Scientist: The target is a peptidase M23 domain-containing protein from Limnobacter, possibly just one domain of it: MDFNIEANSHVYSPVFGKVVRIAAPYKSDDRFKGLVIEGLGRYEGYQIKLFYVDPHKEIVGRTVKQGETIGTAQDLTIKYPSITNHVHFEITLNGEQIDPSRFLQEEALCKN

The starting nanobody, numbered sequentially along its chain, is: QVQLVETGGGLVQAGGSLRLSCATSGFFFDFFAMGWYRQAPGKERELVASINAEGDTNYADSVKGRFTISRDNAKNTISLEMNSLKPDDTAVYYCNIIPFVGRRPKNWGQGTQVTVSS

The predicted pose of the binder on its target:
């Protein structure tokens, strides 16, 4: 699921969790990055994947609170000049994909 | 459908107290950090208090020590206890989620008017 956001805006952790790795949305284009967060506490069993986020330095291995800044939105227009800029969000619970629309309260890209 | 219903506003003299309440439905309340925002005439909507799902709170400097946010996950509600109210606190108050991507929430309630007279 995609959330519209201006490039270089702050991105915050959706959960209390541990940042376990940098994510790579493209195999052959290393300009774009993201994060994988494994939930802790009430979020045990959740995994959050964010694409198009430039992570804070040395964040892998850190525990983050819900609402803590984890990086900044990247500029997708360097790859897709006409695109509305966004962050991509995926969520699993115990390894099963969850429909992120159940968590929707933010703007998403809509196809008209 | 997402609904956010703010109540508890009114007219109060400076130094007085109010307690706002927010009933929510149509989204997974327990997942989100929640906040109270306010909008004074001619100003942008600003976040004044937040509470994450673990119960950690944050406040704008202008309200620290005077306002207390709380949440009730069983009822899908948040509340704002406002003490030592000042005329500068006059605004329409709104509840919503705290977005994780630095964007404003999409769906808003009608808000509740708080008016503090001197």
């Amino acid at each position: 699921m995609d959330f519209n956001i201006e490039a270089n805006s702050h991105v915050y952790s959706p959960v209390f969790g541990k940042v376990v790795r940098i994510a790579a949305p493209y195999k052959s284009d290393d300009r774009f990055k993201g994060l994988v967060i494994e939930g802790l506490g009430r979020y045990e069993g959740y995994q959050i994947k964010l694409f198009y986020v430039d992570p804070h330095k040395e964040i892998v291995g850190r525990t983050v609170k819900q609402g803590e800044t984890i990086g900044t939105a990247q500029d997708l227009t360097i790859k897709y000049p006409s695109i509305t800029n966004h962050v991509h969000f995926e969520i699993t619970l115990n390894g099963e994909q969850i429909d992120p629309s159940r968590f929707l309260q933010e703007e998403a890209l809509c196809k008209n | 459908q997402v609904q956010l219903v703010e109540t508890g506003g009114g007219l109060v003299q400076a130094g007085g107290s109010l307690r706002l309440s927010c009933a929510t439905s149509g989204f997974f309340f327990d997942f989100f950090a929640m906040g109270w925002y306010r909008q004074a005439p001619g100003k942008e909507r600003e976040l004044v208090a937040s509470i994450n799902a673990e119960g950690d709170t944050n406040y704008a400097d202008s309200v620290k020590g005077r306002f207390t946010i709380s949440r009730d996950n069983a009822k899908n509600t948040i509340s704002l206890e406002m003490n030592s109210l000042k005329p500068d606190d006059t605004a329409v108050y709104y509840c919503n989620i705290i977005p994780f991507v630095g964007r404003r929430p999409k769906n808003w309630g009608q808000g509740t008017q708080v008016t503090v007279s001197s």

Colleague: All the structures and effects on binding here are a model's predictions, presumably reasonable guesses, and none is measured.

Scientist: The first mutant is F31V/I97V. In the nanobody's CDR1, F31 lies against target V15, Y43, Y46, I91 and F103, and its backbone hydrogen-bonds to Y43 and Q66. I97, in CDR3, contacts target Q105 and E106. What happens?

Colleague: Predicted affinity decreases sharply, and no reliable binding mode emerges. Valine probably cannot fill the space a phenyl ring occupies among those hydrophobic groups, though either mutation could be responsible. The starting design remains the current lead.

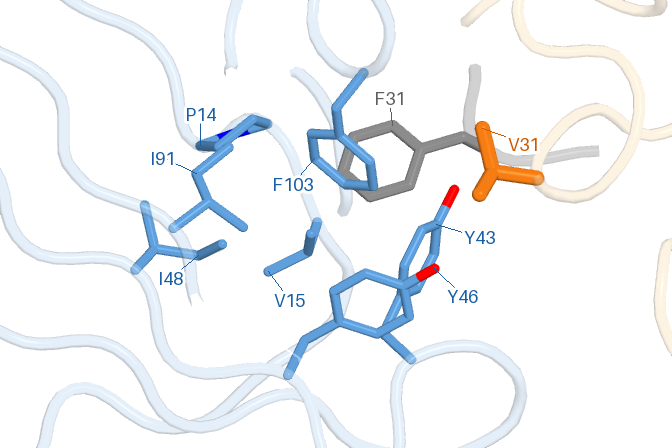
F31V near target V15, Y43, Y46, I91 and F103, with the old side chain gray, the new one orange and target residues blue. Dashes in these pictures mark polar contacts in a single prediction; the text follows the consensus of the predictions, so the two can differ.

Scientist: What about E54W/F100Y? E54, in CDR2, forms a salt bridge with target R42. F100, in CDR3, contacts target F3, Y12, P14, L50, F89 and E106, with backbone hydrogen bonds to Y12 and E106.

Colleague: It ranks far lower, without a dependable placement. Tryptophan cannot form that salt bridge, and tyrosine brings a hydroxyl into largely nonpolar surroundings. Either could be costly.

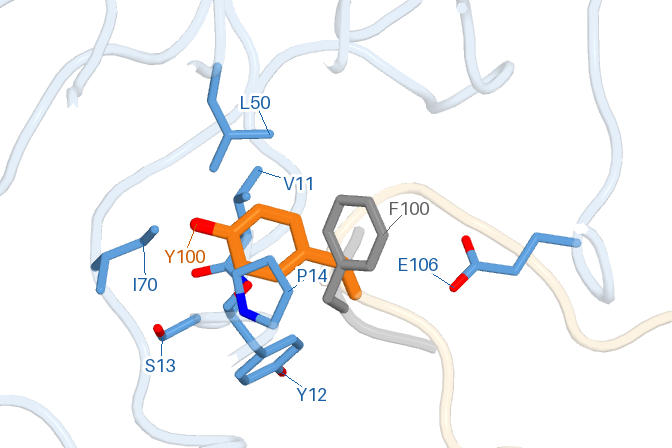
F100Y near target Y12, P14, L50 and E106.

Scientist: And D56K? This CDR2 aspartate only grazes target K65.

Colleague: By the model, it is much less likely to bind, and the complex is unresolved. Placing a positive charge beside the target's lysine plausibly turns attraction into repulsion, which needs no close contact.

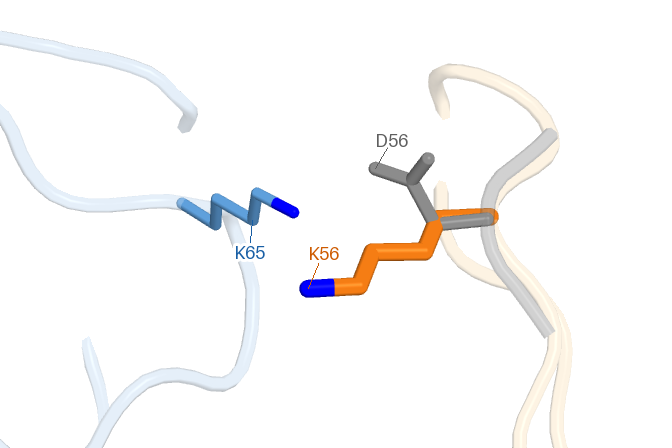
D56K beside target K65.

Scientist: D30, in CDR1, lies at the fringe of target R42 and Y43. How does D30W fare?

Colleague: Predicted affinity increases greatly, and this becomes the current lead. W30 rests against both residues, and its backbone hydrogen-bonds to R42. The broad indole ring probably suits the flat faces of arginine and tyrosine, covering surface that aspartate cannot.

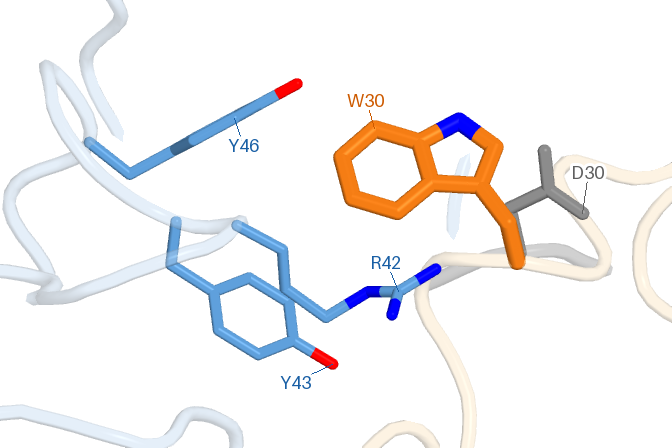
D30W with target R42, Y43 and Y46.

Scientist: Then W30S replaces that ring, which lies on target R42 and Y43, with a small polar group.

Colleague: It ranks lower. S30 hardly reaches either residue, and the hydrogen bond to R42 goes. Elsewhere, nanobody G102 gains a backbone bond with target H10, while F32 loses target F103. Bulk at position 30 seems useful, and W30 stays.

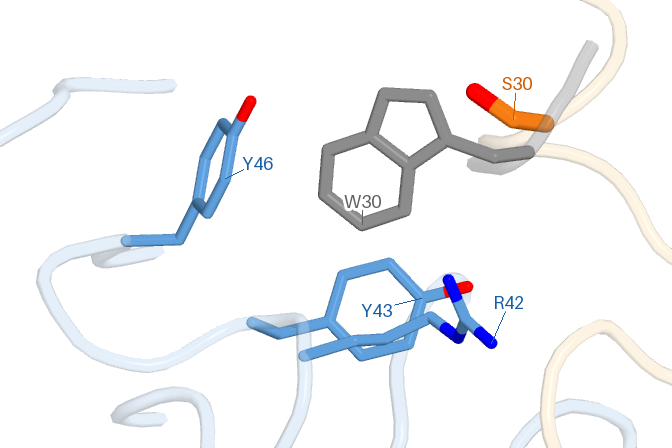
W30S with target R42, Y43 and Y46.

Scientist: Next is A53G/R103N. A53, in CDR2, touches target R42 and hydrogen-bonds through its backbone to R42 and Q66. In the current lead, CDR3's R103 only skims target N4, I5 and E6.

Colleague: This one is more likely to bind, by the model, and both mutations are carried forward. G53 keeps both hydrogen bonds but no longer leans on R42, and N103 just brushes target N4. These contacts don't explain the gain, and neither mutation can be credited alone.

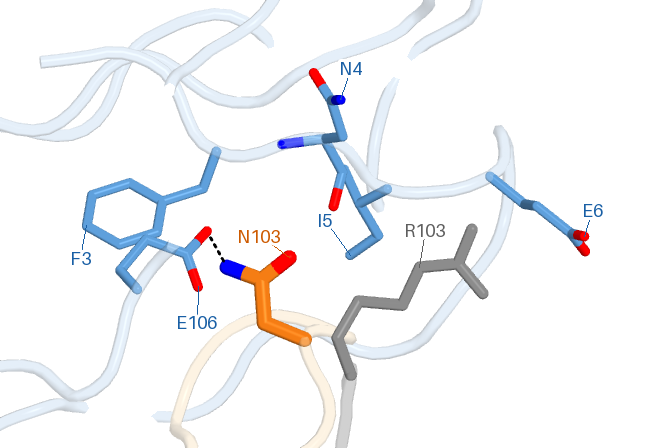
R103N near target F3, N4, I5 and E6.

Scientist: What does W30D do in this background? W30 now contacts target R42, Y43 and Y46, with its backbone bond to R42.

Colleague: Predicted affinity decreases, so W30 stays. Aspartate makes only marginal contact with R42 and Y43, and the bond disappears. Together with serine, this suggests that covering the patch matters more than offering the arginine an opposite charge.

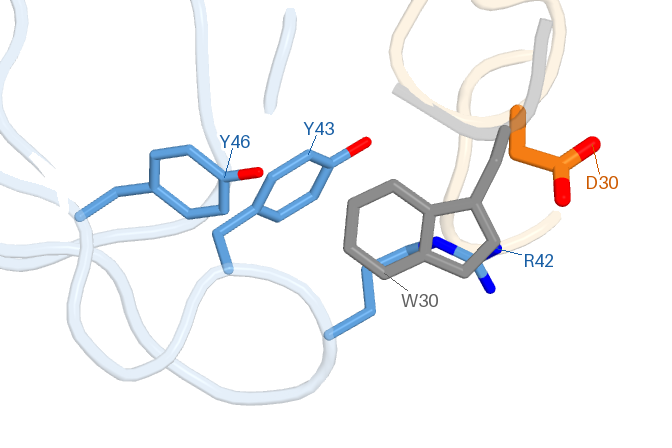
W30D with target R42, Y43 and Y46.

Scientist: Now F100W. Here F100 sits against target Y12, P14, F89 and L104, pairing its backbone with that of Y12.

Colleague: It ranks higher and becomes the current lead. W100 contacts target F3, P14, F89, P100 and F103, giving up the Y12 bond. The nanobody shifts, so that its V2 and F27 meet target L104 and its F28 forms a backbone bond with target F103, although W30 leaves Y43. The larger ring probably spans this hydrophobic surface better, and the repositioning may contribute too.

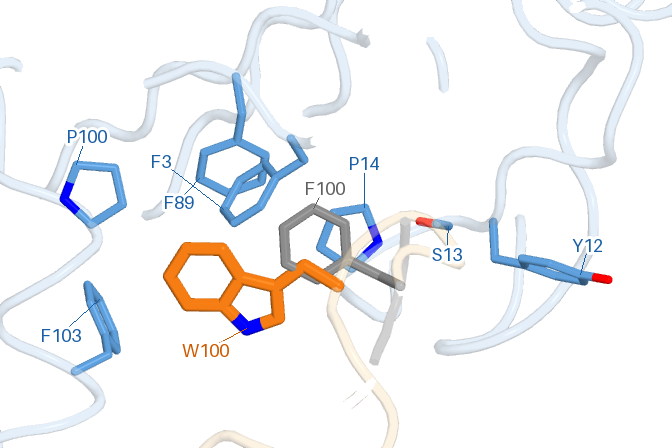
F100W among target F3, P14, F89, P100 and F103.

Scientist: F27, in CDR1, now rests on target L104. What about F27N?

Colleague: The model makes it far less likely to bind. N27 has no lasting target contact, the nanobody moves, and both the V2 contact with target L104 and the F28 bond to target F103 vanish. Nanobody E54 regains its salt bridge to R42, but that does not compensate. A small polar amide is presumably a poor partner for leucine.

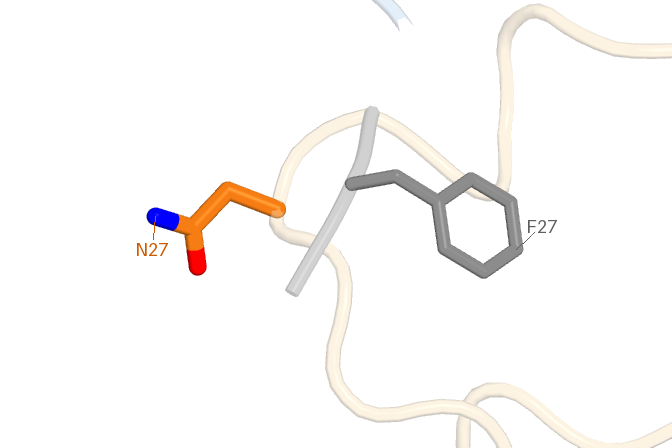
F27N, with no target residue near enough to be drawn.

Scientist: How about F31L alone? F31 still contacts target V15, Y43, Y46, I91 and F103, with backbone bonds to Y43 and Q66.

Colleague: Predicted affinity drops steeply. In a shifted complex, L31 touches target Y43, Y46 and P100 but loses V15, I91, F103 and the Y43 bond. Nanobody F28 also leaves target F103. Being hydrophobic is apparently not enough here: the pocket seems to need the reach and flatness of the ring.

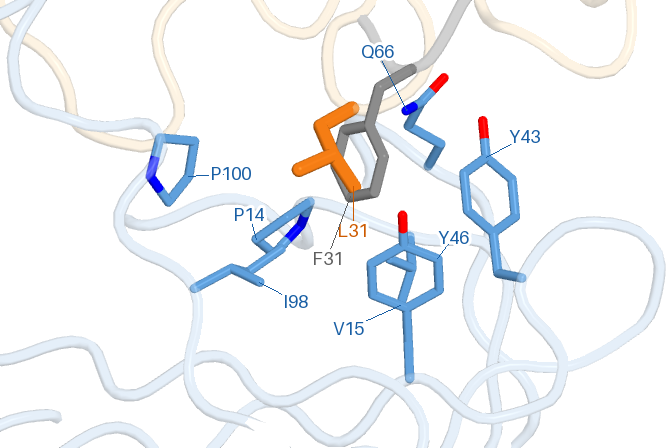
F31L near target V15, Y43, Y46, Q66 and P100.

Scientist: And W100V? The tryptophan spans target F3, P14, F89, P100 and F103.

Colleague: That ranks much lower. V100 reaches only P14 and F89, and the nanobody repositions, losing its V2 and F27 contacts with target L104 and the F28 backbone bond. Tryptophan ranks above both phenylalanine and valine in single mutants, so a large ring probably fills this site and helps seat CDR1.

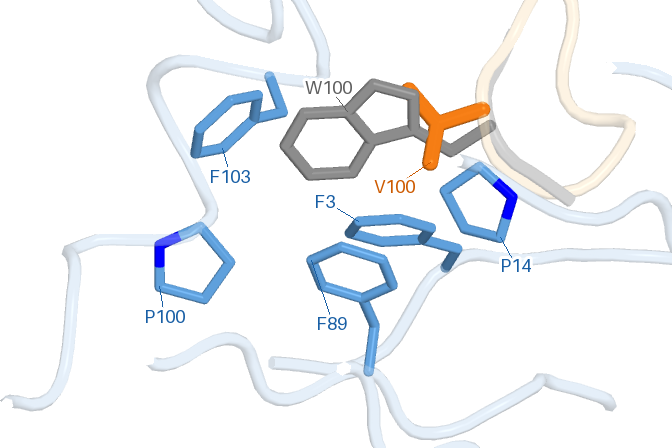
W100V among target F3, P14, F89, P100 and F103.

Scientist: G53 hydrogen-bonds through its backbone to target R42 and Q66. What does G53E give?

Colleague: A large decrease in predicted affinity, with no trustworthy arrangement of the complex. Despite the nearby arginine, there may be too little room for glutamate where the backbone approaches so closely. Alanine and glycine both fit.

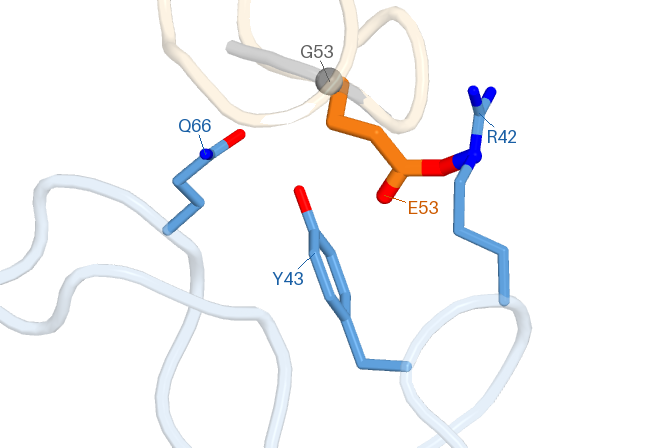
G53E near target R42, Y43 and Q66.

Scientist: Consider N52Y/V101I. N52, in CDR2, touches target Q66 and hydrogen-bonds to its backbone. V101, in CDR3, nestles among target F3, I5, V11, L50 and F89.

Colleague: It is less likely to bind, by the model. Y52 touches Q66 without the bond, and I101 contacts only target F3 and V87. The nanobody shifts and its V2 and F27 lose target L104. The missing bond or crowding by isoleucine could be the cause, and the pair doesn't separate them.

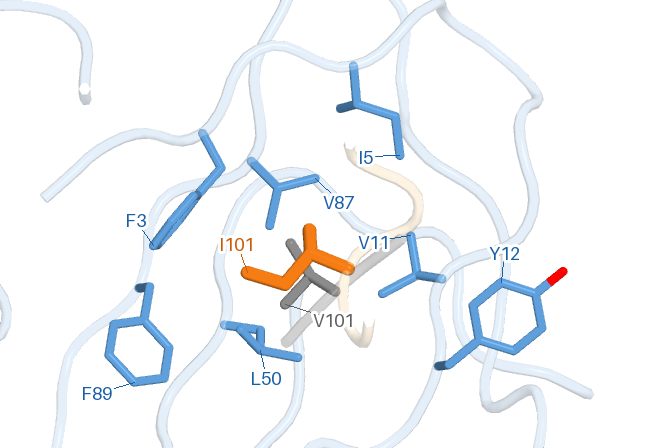
V101I among target F3, I5, V11, L50, V87 and F89.

Scientist: What of D56T/G102S? D56 now contacts target K65, while G102, in CDR3, only brushes target I5 and Y12.

Colleague: It ranks far below the current lead. T56 has no persistent contact, and S102 remains at the margin of target N4, I5 and Y12. The complex shifts, and nanobody N52 loses its bond to Q66. Losing the negative charge near K65 would agree with D56K, but serine could also restrict a loop shape that glycine allows.

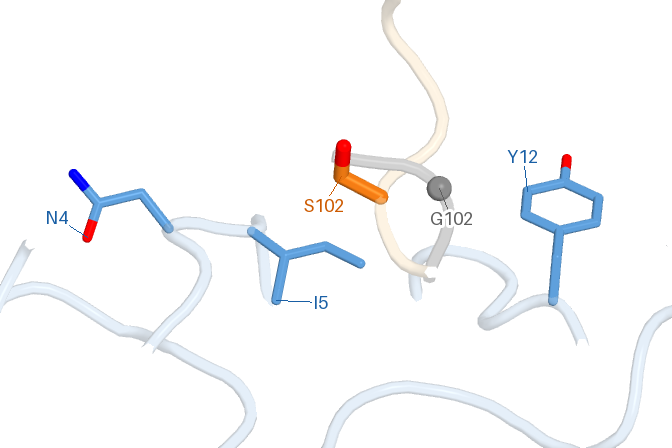
G102S near target N4, I5 and Y12.

Scientist: Next, F31V/E54F. F31 occupies its pocket of target V15, Y43, Y46, I91 and F103, and E54 lies against target F16 and R42.

Colleague: Predicted affinity decreases heavily, and the model cannot place the nanobody with confidence. Given the leucine result, an underfilled pocket at position 31 is a reasonable suspect, although removing the acid beside R42 may also matter.

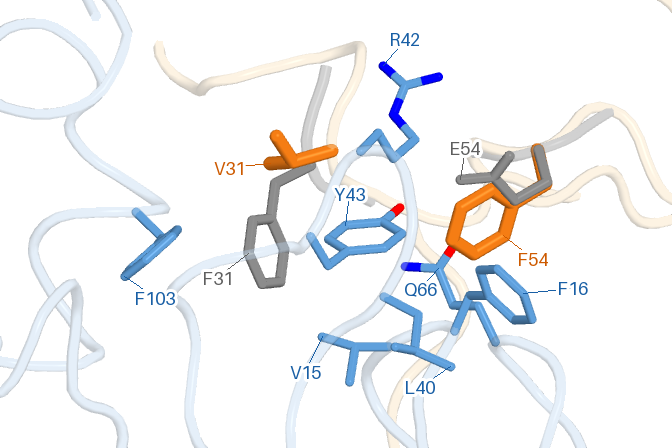
F31V/E54F with target V15, F16, R42, Y43, Q66 and F103.

Scientist: F27Y adds a hydroxyl to the ring that rests on target L104. How does that compare?

Colleague: It ranks lower. Y27 makes only glancing contact with target F103, L104 and E106. Nanobody W100 gains a backbone bond with target Y12, but V2 loses L104, and V101 loses L50 and F89. The penalty is smaller than with asparagine, suggesting that the ring helps and works best fully nonpolar.

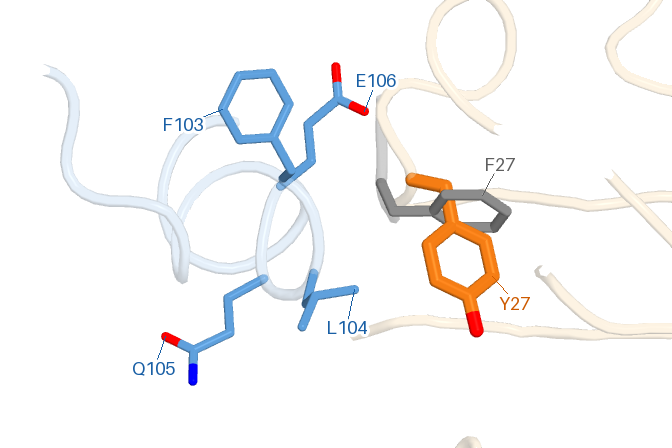
F27Y near target F103, L104, Q105 and E106.

Scientist: F32, in CDR1, contacts target F103 and L104. What happens with F32W?

Colleague: By the model, binding is less likely. W32 keeps only F103, and the nanobody shifts. Its W100 gains target V11, L50 and the Y12 bond but loses P100, while the F28 backbone bond breaks. The larger ring probably disturbs the fit around target F103 and L104.

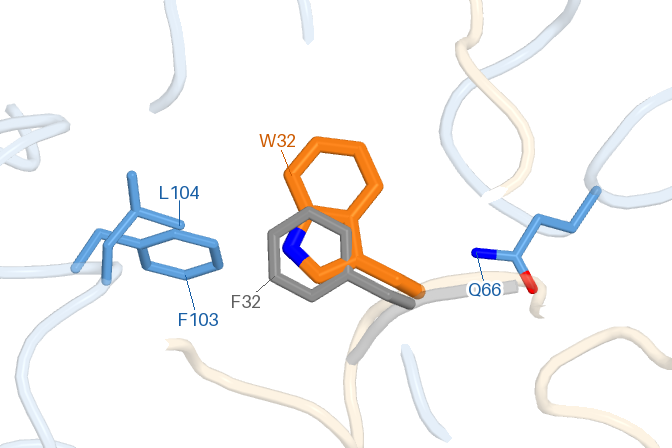
F32W near target Q66, F103 and L104.

Scientist: And F31R/G102M? F31 sits among target V15, Y43, Y46, I91 and F103, and G102 is just within reach of target I5 and Y12.

Colleague: It ranks far lower, with no credible binding mode. Burying arginine's charge in a hydrophobic pocket is probably costly, though methionine's effect on the loop cannot be separated from it.

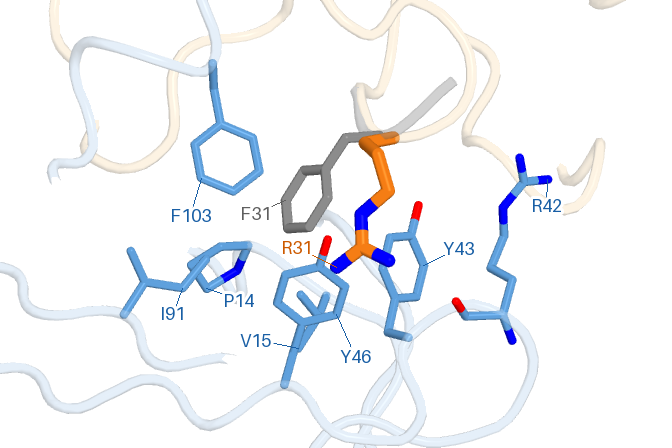
F31R near target V15, Y43, Y46, I91 and F103.

Scientist: Which design is best overall?

Colleague: The one carrying D30W/A53G/F100W/R103N, which ranks far above the start and has a confidently predicted interface: QVQLVETGGGLVQAGGSLRLSCATSGFFFWFFAMGWYRQAPGKERELVASINGEGDTNYADSVKGRFTISRDNAKNTISLEMNSLKPDDTAVYYCNIIPWVGNRPKNWGQGTQVTVSS

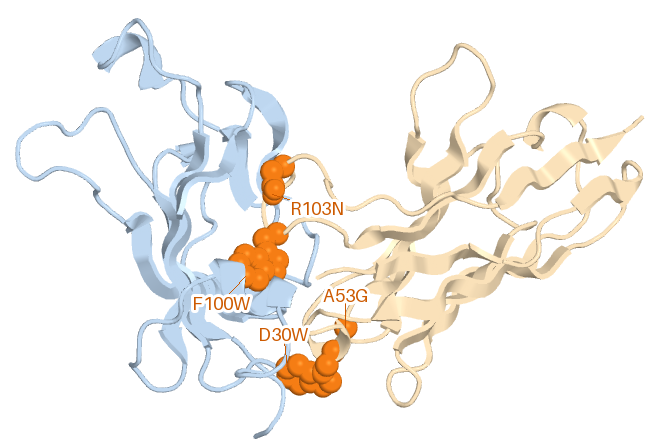
The final complex, with the target pale blue, the nanobody pale orange and side chains that differ from the start as orange spheres.

Scientist: So what does this target want from a binder?

Colleague: The predictions favor aromatic side chains sized to each site. Nanobody F31 fills the pocket of target V15, Y43, Y46, I91 and F103, and W30 covers target R42. W100 and the small, hydrophobic V101 share the surface around target F3 and F89. Phenylalanines at 27, 28 and 32, helped by V2, hold the target helix at F103 and L104. Several lower-ranking mutants lose contacts there even when the mutation lies elsewhere.

In CDR2, the predictions favor a tiny residue at 53 and an acid at 56, facing target K65. N52, E54 and G102 look worth keeping, though they change only in double mutants. Avoid smaller or charged residues at 31, small ones at 30 and 100, polar groups at 27, extra bulk at 32 and 53, and a positive charge at 56.